Student: The target is a DUF503 domain-containing protein from Calditrichota, possibly one domain of it, with this sequence: MKMTVGLLAIEIIIPQSGSLKDKRMVINHIKDRLQGKFNVSVAEVGYQEKWQRAQVAIAQVSADRNYVEKTLHKIFRLSDDEHQFEIITYEFEYI

The starting design is a 72-residue minibinder: SPEEGAEKVAEALIAFLKELSDMSPEEIFEYLKKKVKSKLLIELLEEILEEGWVKSPKIKEAVERLLKFKEQ

A model of the two together, with the target as the first chain:
Amino acid sequence: MKMTVGLLAIEIIIPQSGSLKDKRMVINHIKDRLQGKFNVSVAEVGYQEKWQRAQVAIAQVSADRNYVEKTLHKIFRLSDDEHQFEIITYEFEYI
Amino acid sequence: SPEEGAEKVAEALIAFLKELSDMSPEEIFEYLKKKVKSKLLIELLEEILEEGWVKSPKIKEAVERLLKFKEQ
């Protein structure tokens, strides 16, 4: 068995969001940016009802674990550099 | 939609699970028990079963056993 799944979960705060609509715009922006630059799947997976908080999951399956690690670390750095939100916690997991 | 988004993240996990199809349910369970650690990954597996996104009886059995084990 030679496949790996990498998962990056980030929990973010969106200080300027005043509605679920505002949050969705921020989430859609990062989803579009990441999926446009990388071959990954991105979804909001937690805190769906909160105006200023979200958990976002980024996943990639590949036969090349090093590629997955590099991709997800690159994504973390890009996400950490975003001005629209702040990362509170994060977790990487590989299976 | 929120469900469509979660399905896209689960797609990577579903593709991975299909690669385990040559293993017995016990072998799949033991492998996943060793590898699956995060709450998020557990929740994704729960959703995959609830939504019926995995068809293989062997994989379903192994994942169900894993989820029960992790509840403890």
């Amino acid at each position: 068995m030679k496949m790996t799944v990498g998962l990056l979960a980030i929990e973010i705060i969106i200080p300027q969001s005043g509605s679920l609509k505002d949050k969705r715009m921020v989430i859609n922006h990062i989803k579009d940016r990441l999926q446009g630059k990388f071959n990954v799947s991105v979804a909001e997976v937690g805190y769906q009802e909160k105006w200023q908080r979200a958990q976002v999951a980024i996943a990639q399956v590949s036969a090349d674990r090093n590629y997955v690690e590099k991709t997800l670390h690159k994504i973390f750095r890009l996400s950490d550099d975003e001005h629209q939100f702040e990362i509170i916690t994060y977790e990487f997991e590989y299976i | 939609s929120p469900e469509e988004g979660a399905e896209k993240v689960a797609e990577a996990l579903i593709a991975f699970l299909k690669e385990l199809s040559d293993m017995s349910p016990e072998e799949i369970f033991e492998y996943l028990k060793k590898k699956v650690k995060s709450k998020l990954l557990i929740e994704l597996l729960e959703e995959i079963l609830e939504e019926g996104w995995v068809k293989s009886p062997k994989i379903k059995e192994a994942v169900e056993r894993l989820l029960k084990f992790k509840e403890q």

Where do they meet?

Tutor: Mostly on the target's strands. The binder's first helix runs from target Ala43 and Ala57 past Val61 to Met1 and Met3. A binder loop hydrogen-bonds to target Glu93, and the third helix covers target Leu7, Val45 and Ile95. Every structure and binding outcome here is computed, not measured. Each design is compared with the template, the best design so far.

Student: What happens with Glu19Ser and Leu20Arg in the first helix?

Tutor: The pair ranks far worse. In the template, Glu19 lies against target Met3 and Leu20 against target Met1; the variant has no reliable pose. A charge replacing leucine beside methionine could be costly, but the changes are not separated.

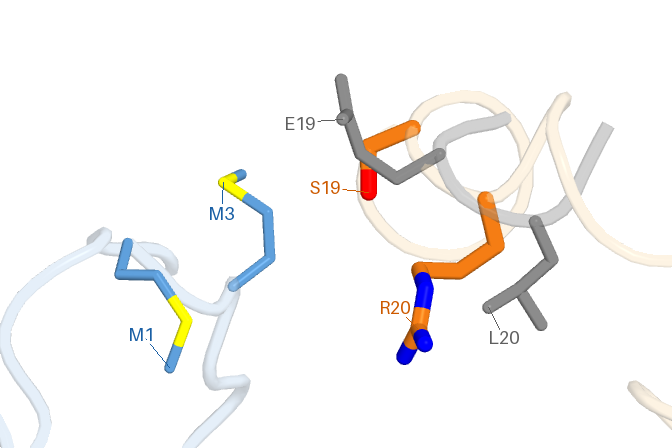
Glu19Ser and Leu20Arg near target Met1 and Met3, with old side chains gray, new ones orange and target residues blue. Throughout, dashed lines are the polar contacts of just the one model drawn; some don't hold up in repeat predictions, and the text doesn't count them.

Student: And Ala12Pro, in the same helix?

Tutor: It gives a much better predicted binder and becomes the template. Alanine rests on target Val61 alone, while proline also reaches target Ser41, Ala59 and Gln60. Proline usually strains a helix, but here its compact ring seems to fill a shallow hollow well enough to outweigh that.

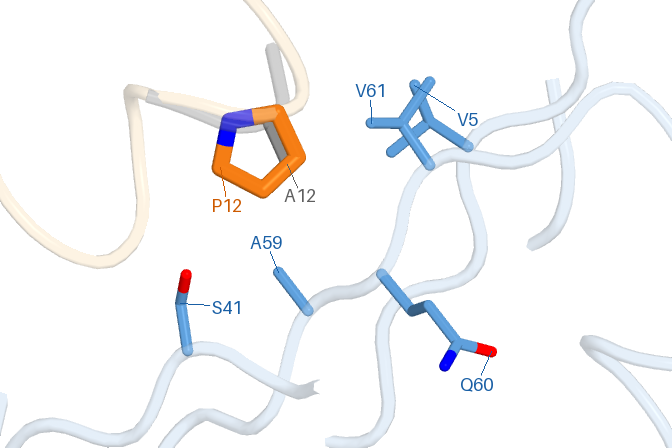
Ala12Pro with target Ser41, Ala59, Gln60 and Val61.

Student: What does Glu19Met do?

Tutor: It is predicted to be very damaging. Position 19 trades its contact with target Met3 for one with target Met1. A nonpolar side chain among methionines sounds suitable, and the contacts do not explain so large a drop.

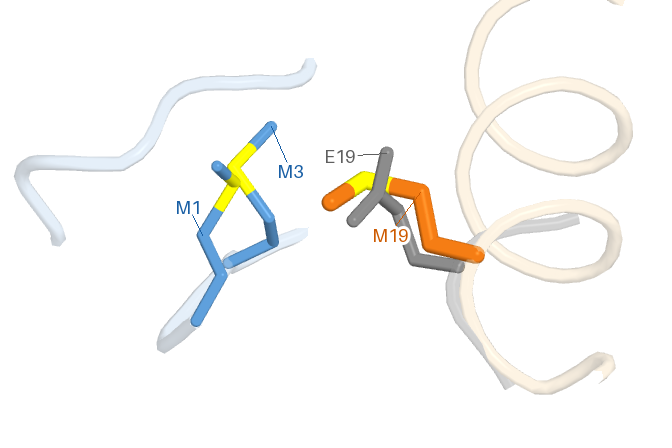
Glu19Met beside target Met1 and Met3.

Student: How about Ser38Asn, in the loop before the third helix?

Tutor: That design ranks much worse. Ser38 holds target Glu93 through both a backbone and a side-chain hydrogen bond. Asparagine keeps the backbone bond, but its side chain bonds to target Glu91 instead. The short hydroxyl's bond to Glu93 appears hard to replace.

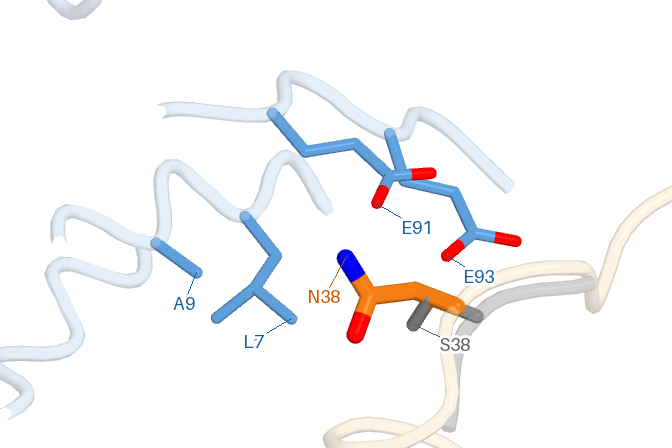
Ser38Asn with target Glu91 and Glu93.

Student: What about Phe69Tyr in the fourth helix?

Tutor: It is predicted to be tolerated, with no real gain, so the template stays. Neither ring makes lasting contact with the target, which probably leaves the added hydroxyl little to affect. Binder Met23 picks up a contact with target Met1, without evident benefit.

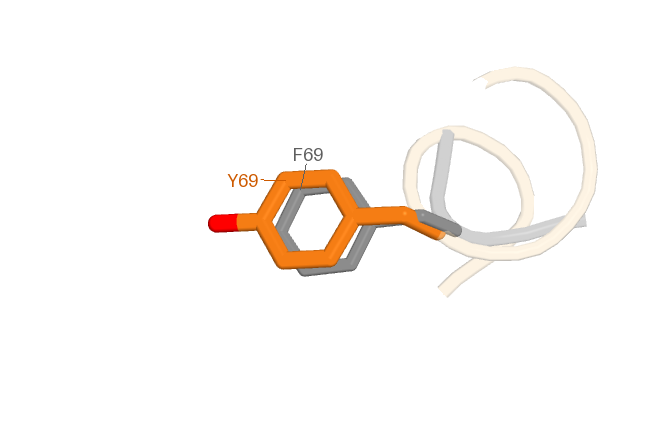
Phe69Tyr, with no target residue close enough to draw.

Student: Suppose Pro2Tyr, at the start of the first helix, comes with Ser38Lys?

Tutor: The result is a far poorer predicted binder. Position 2 shifts from target Gln48 to target Val45, which binder Leu40 loses. Lys38 lies against target Glu91 and Glu93 and keeps the backbone bond, but the side-chain bond goes, despite the complementary charge. That echoes asparagine, though tyrosine may share the blame.

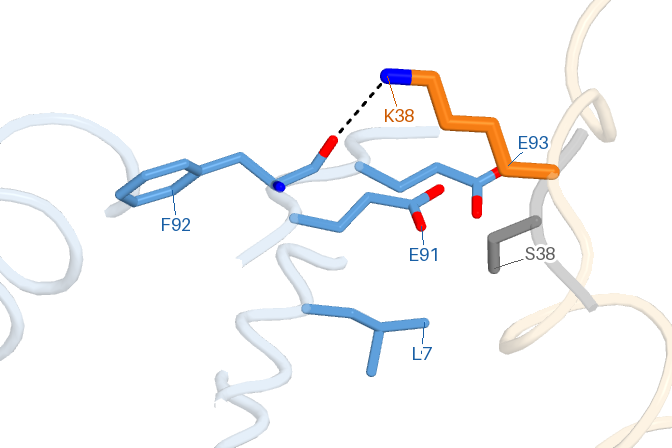
Ser38Lys with target Glu91 and Glu93.

Student: And Pro2Arg with Leu41Met in the third helix?

Tutor: Together they are predicted to be advantageous, and both enter the template. Arg2 only grazes target Gln48, where proline sat more snugly. Met41 keeps leucine's contacts with target Glu93 and Ile95 and adds target Leu7. Its longer, flexible side chain may suit that largely nonpolar patch, although neither change is tested alone.

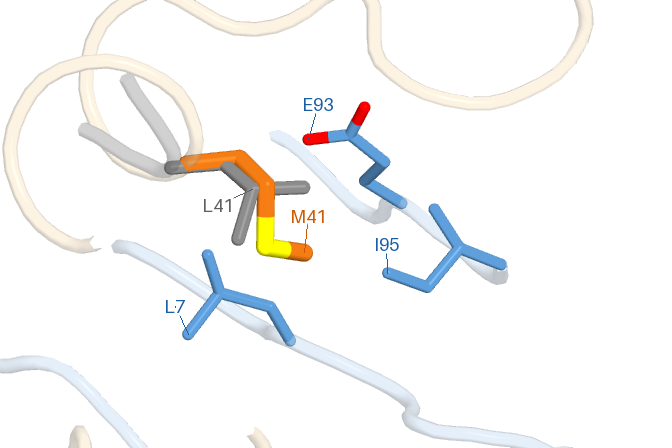
Leu41Met with target Leu7, Glu93 and Ile95.

Student: What comes of Lys8Gln in the first helix plus Met41Gln?

Tutor: They rank far worse, and no dependable pose emerges. Lys8 only brushes target Gln35, Ser41 and Val42, whereas Met41 nestles against target Leu7, Glu93 and Ile95. A polar amide between leucine and isoleucine is the likelier problem, but that is an inference.

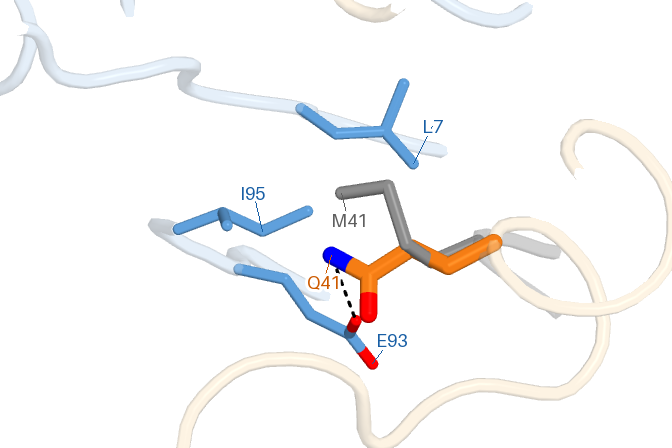
Met41Gln near target Leu7, Glu93 and Ile95.

Student: How does Val9Thr fare, in the first helix?

Tutor: It is predicted to be severely damaging. Valine sits firmly against target Ser41, Val42, Ala43 and Ala57. Threonine makes only glancing contacts, including with Ala43 and Ala57, and binder Leu44 loses target Leu7. Since the shapes are similar, the likely cost is a hydroxyl replacing a methyl over nonpolar surface.

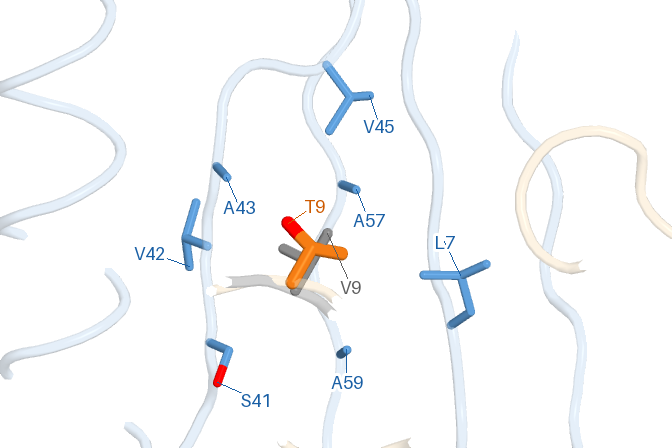
Val9Thr with target Ser41, Val42, Ala43 and Ala57.

Student: What if Arg2Pro restores the proline, and Glu4Ile is added nearby?

Tutor: The design ranks about level, and neither change is kept. Position 2 gives up its faint contact with target Gln48. Unlike glutamate, Ile4 reaches the target, meeting Val45 and forming a backbone hydrogen bond to Gln48. Binder Phe16 loses target Met1, so gains and losses may cancel.

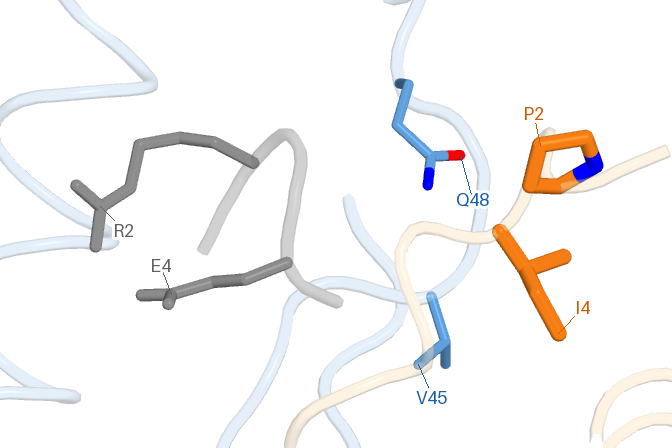
Arg2Pro and Glu4Ile near target Val45 and Gln48, with the old binder laid onto the new pose.

Student: And Val9Ala together with Glu11Phe, on the same helix?

Tutor: That makes a much poorer predicted binder. Ala9 merely skims the surface around target Ala43 and Ala57 that valine covers closely. Phe11 finds no stable partner, where glutamate lightly met target Ser41. Lost bulk at position 9 is a plausible cause, though the unused aromatic ring may contribute.

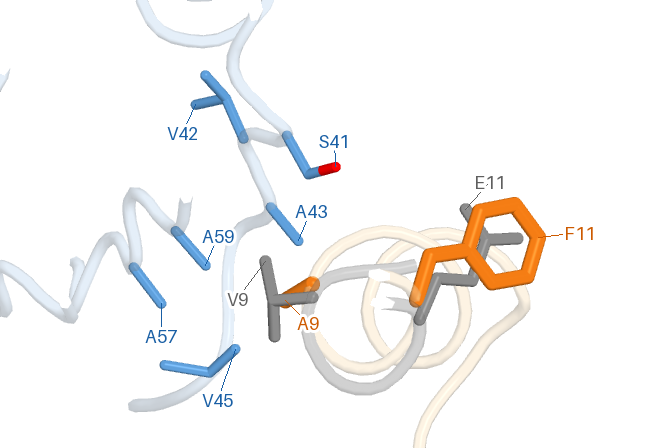
Val9Ala and Glu11Phe with target Ser41, Ala43 and Ala57.

Student: What is the effect of Pro12Val?

Tutor: It ranks worse. Valine keeps target Ala59, Gln60 and Val61 but exchanges target Ser41 for Val5, and binder Leu44 loses target Leu7. Both alanine and valine trail proline, which suggests the ring's shape matters beyond being nonpolar.

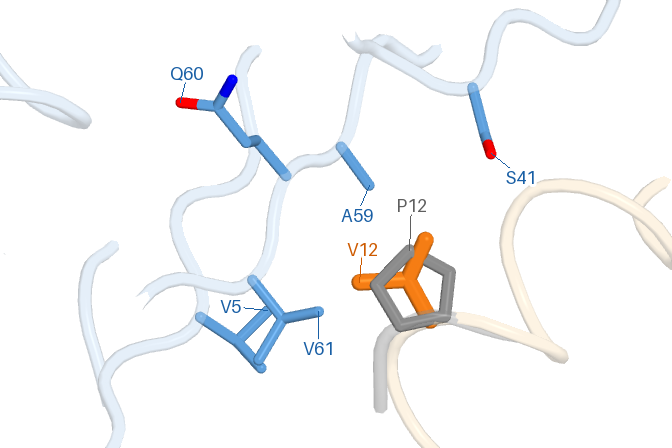
Pro12Val with target Val5, Ser41, Ala59, Gln60 and Val61.

Student: And Phe16Val, a helical turn further on?

Tutor: This change is predicted to be damaging. Phenylalanine spans target Met1, Met3, Val5 and Ile95. Valine keeps Met3 and Val5 and adds target Thr4, but misses Met1 and Ile95. Binder Pro12 also loses target Ser41 and Gln60, so the large ring may help seat the helix.

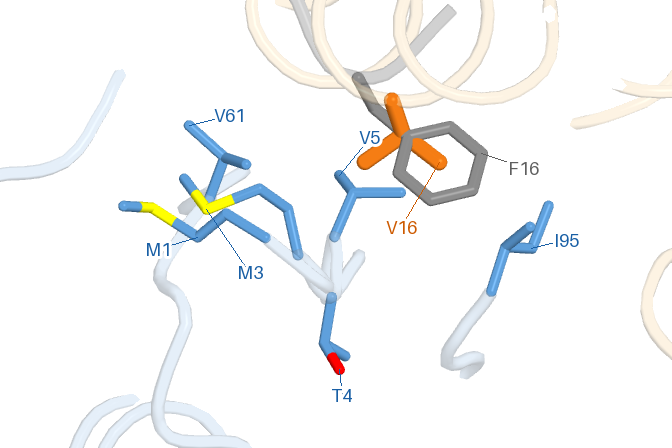
Phe16Val with target Met1, Met3, Thr4, Val5 and Ile95.

Student: What about Ala6Leu with Glu19Ser, both in the first helix?

Tutor: The pair yields a better predicted binder and is carried into the template. Leu6 reaches target Val45, whereas alanine had no lasting contact. Ser19 only brushes target Met3, and binder Val9 loses target Val42. The new nonpolar contact is a plausible source of the gain, though not isolated. Serine can evidently be accommodated, which points toward Leu20Arg in the earlier pairing.

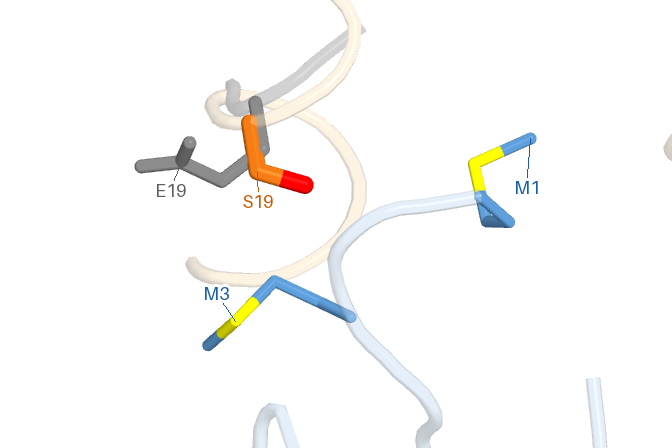
Glu19Ser beside target Met1 and Met3.

Student: How do Val9Ile and the loop change Met23Glu compare?

Tutor: They are predicted to be tolerated but bring no advantage, so the template stands. Ile9 keeps target Ala43 and Ala57 and adds target Ser41 and Val42, while binder Leu44 loses target Leu7. Glu23 lies against target Met1, as methionine does. This fits position 9 needing a branched, nonpolar side chain.

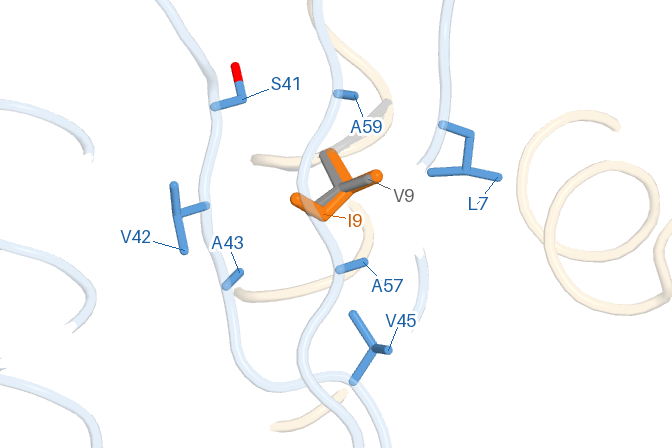
Val9Ile with target Ser41, Val42, Ala43 and Ala57.

Student: And Arg2Ser with Phe16Ile?

Tutor: The ranking is far worse. In this template, Arg2 lies along target Val45 and Gln48 and hydrogen-bonds to the Val45 backbone; serine keeps only a slight touch on Gln48. Ile16 gains target Thr4 and Val61 but, like valine, misses target Met1 and Ile95. Binder Lys8 and Pro12 also lose target Ser41. Either change could contribute.

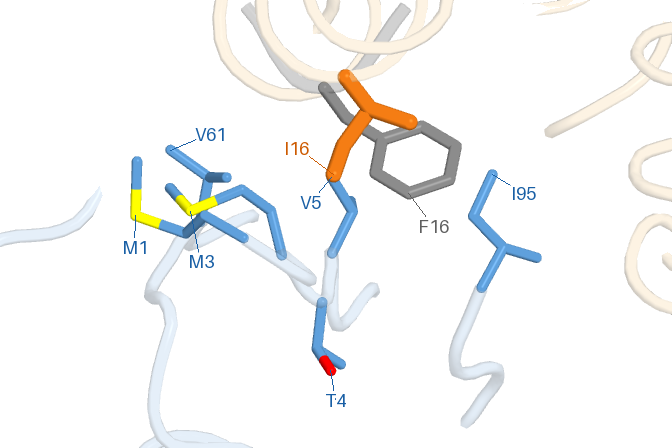
Phe16Ile with target Met1, Met3, Thr4, Val5, Val61 and Ile95.

Student: What happens with Pro12His and its neighbor Leu13Arg?

Tutor: They are predicted to be highly damaging, leaving no trustworthy pose. In the template, Pro12 fits against target Ser41, Ala59, Gln60 and Val61, and Leu13 grazes target Val5 and Ile95. Larger, polar side chains probably suit this close, mostly nonpolar surface badly, but their effects cannot be told apart.

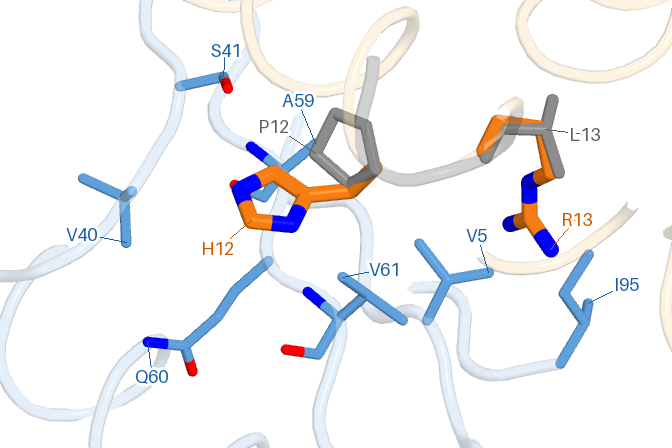
Pro12His and Leu13Arg near target Val5, Ala59, Val61 and Ile95, with the variant laid onto the earlier design's pose.

Student: Which design is best overall?

Tutor: The one carrying Pro2Arg, Ala6Leu, Ala12Pro, Glu19Ser and Leu41Met. It is a far better predicted binder than the starting design, with a confidently modelled interface.

Its sequence is: SREEGLEKVAEPLIAFLKSLSDMSPEEIFEYLKKKVKSKLMIELLEEILEEGWVKSPKIKEAVERLLKFKEQ

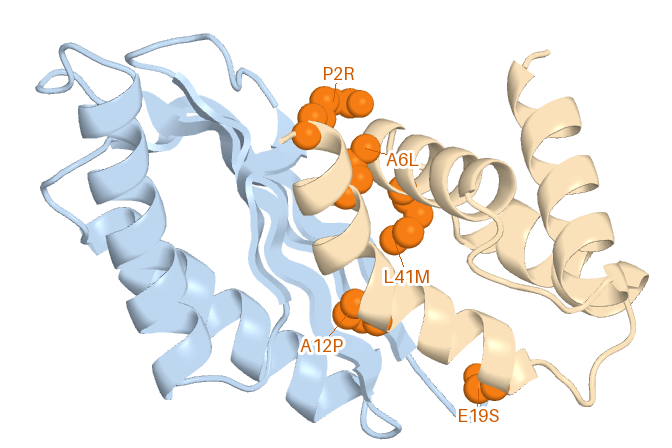
The whole final complex, with the target pale blue, the binder pale orange and side chains that differ from the start as orange spheres.

Student: So what does this target want from a binder?

Tutor: The predictions favor a well-fitted nonpolar face on the binder's first helix: valine or isoleucine at 9 over target Ala43 and Ala57, proline at 12 against target Ala59 and Val61, and phenylalanine at 16 reaching from target Met1 to Ile95. They also favor serine at 38, hydrogen-bonded to target Glu93.

With less certainty, since the changes come in pairs, they favor Arg2 and Leu6 by target Val45, Leu20 by target Met1, and Met41 across target Leu7 and Ile95. They argue against shrinking binder positions 9 or 16, lengthening 38, placing methionine at 19, or bringing polar or charged side chains to 9 and probably to 12, 13, 20 and 41.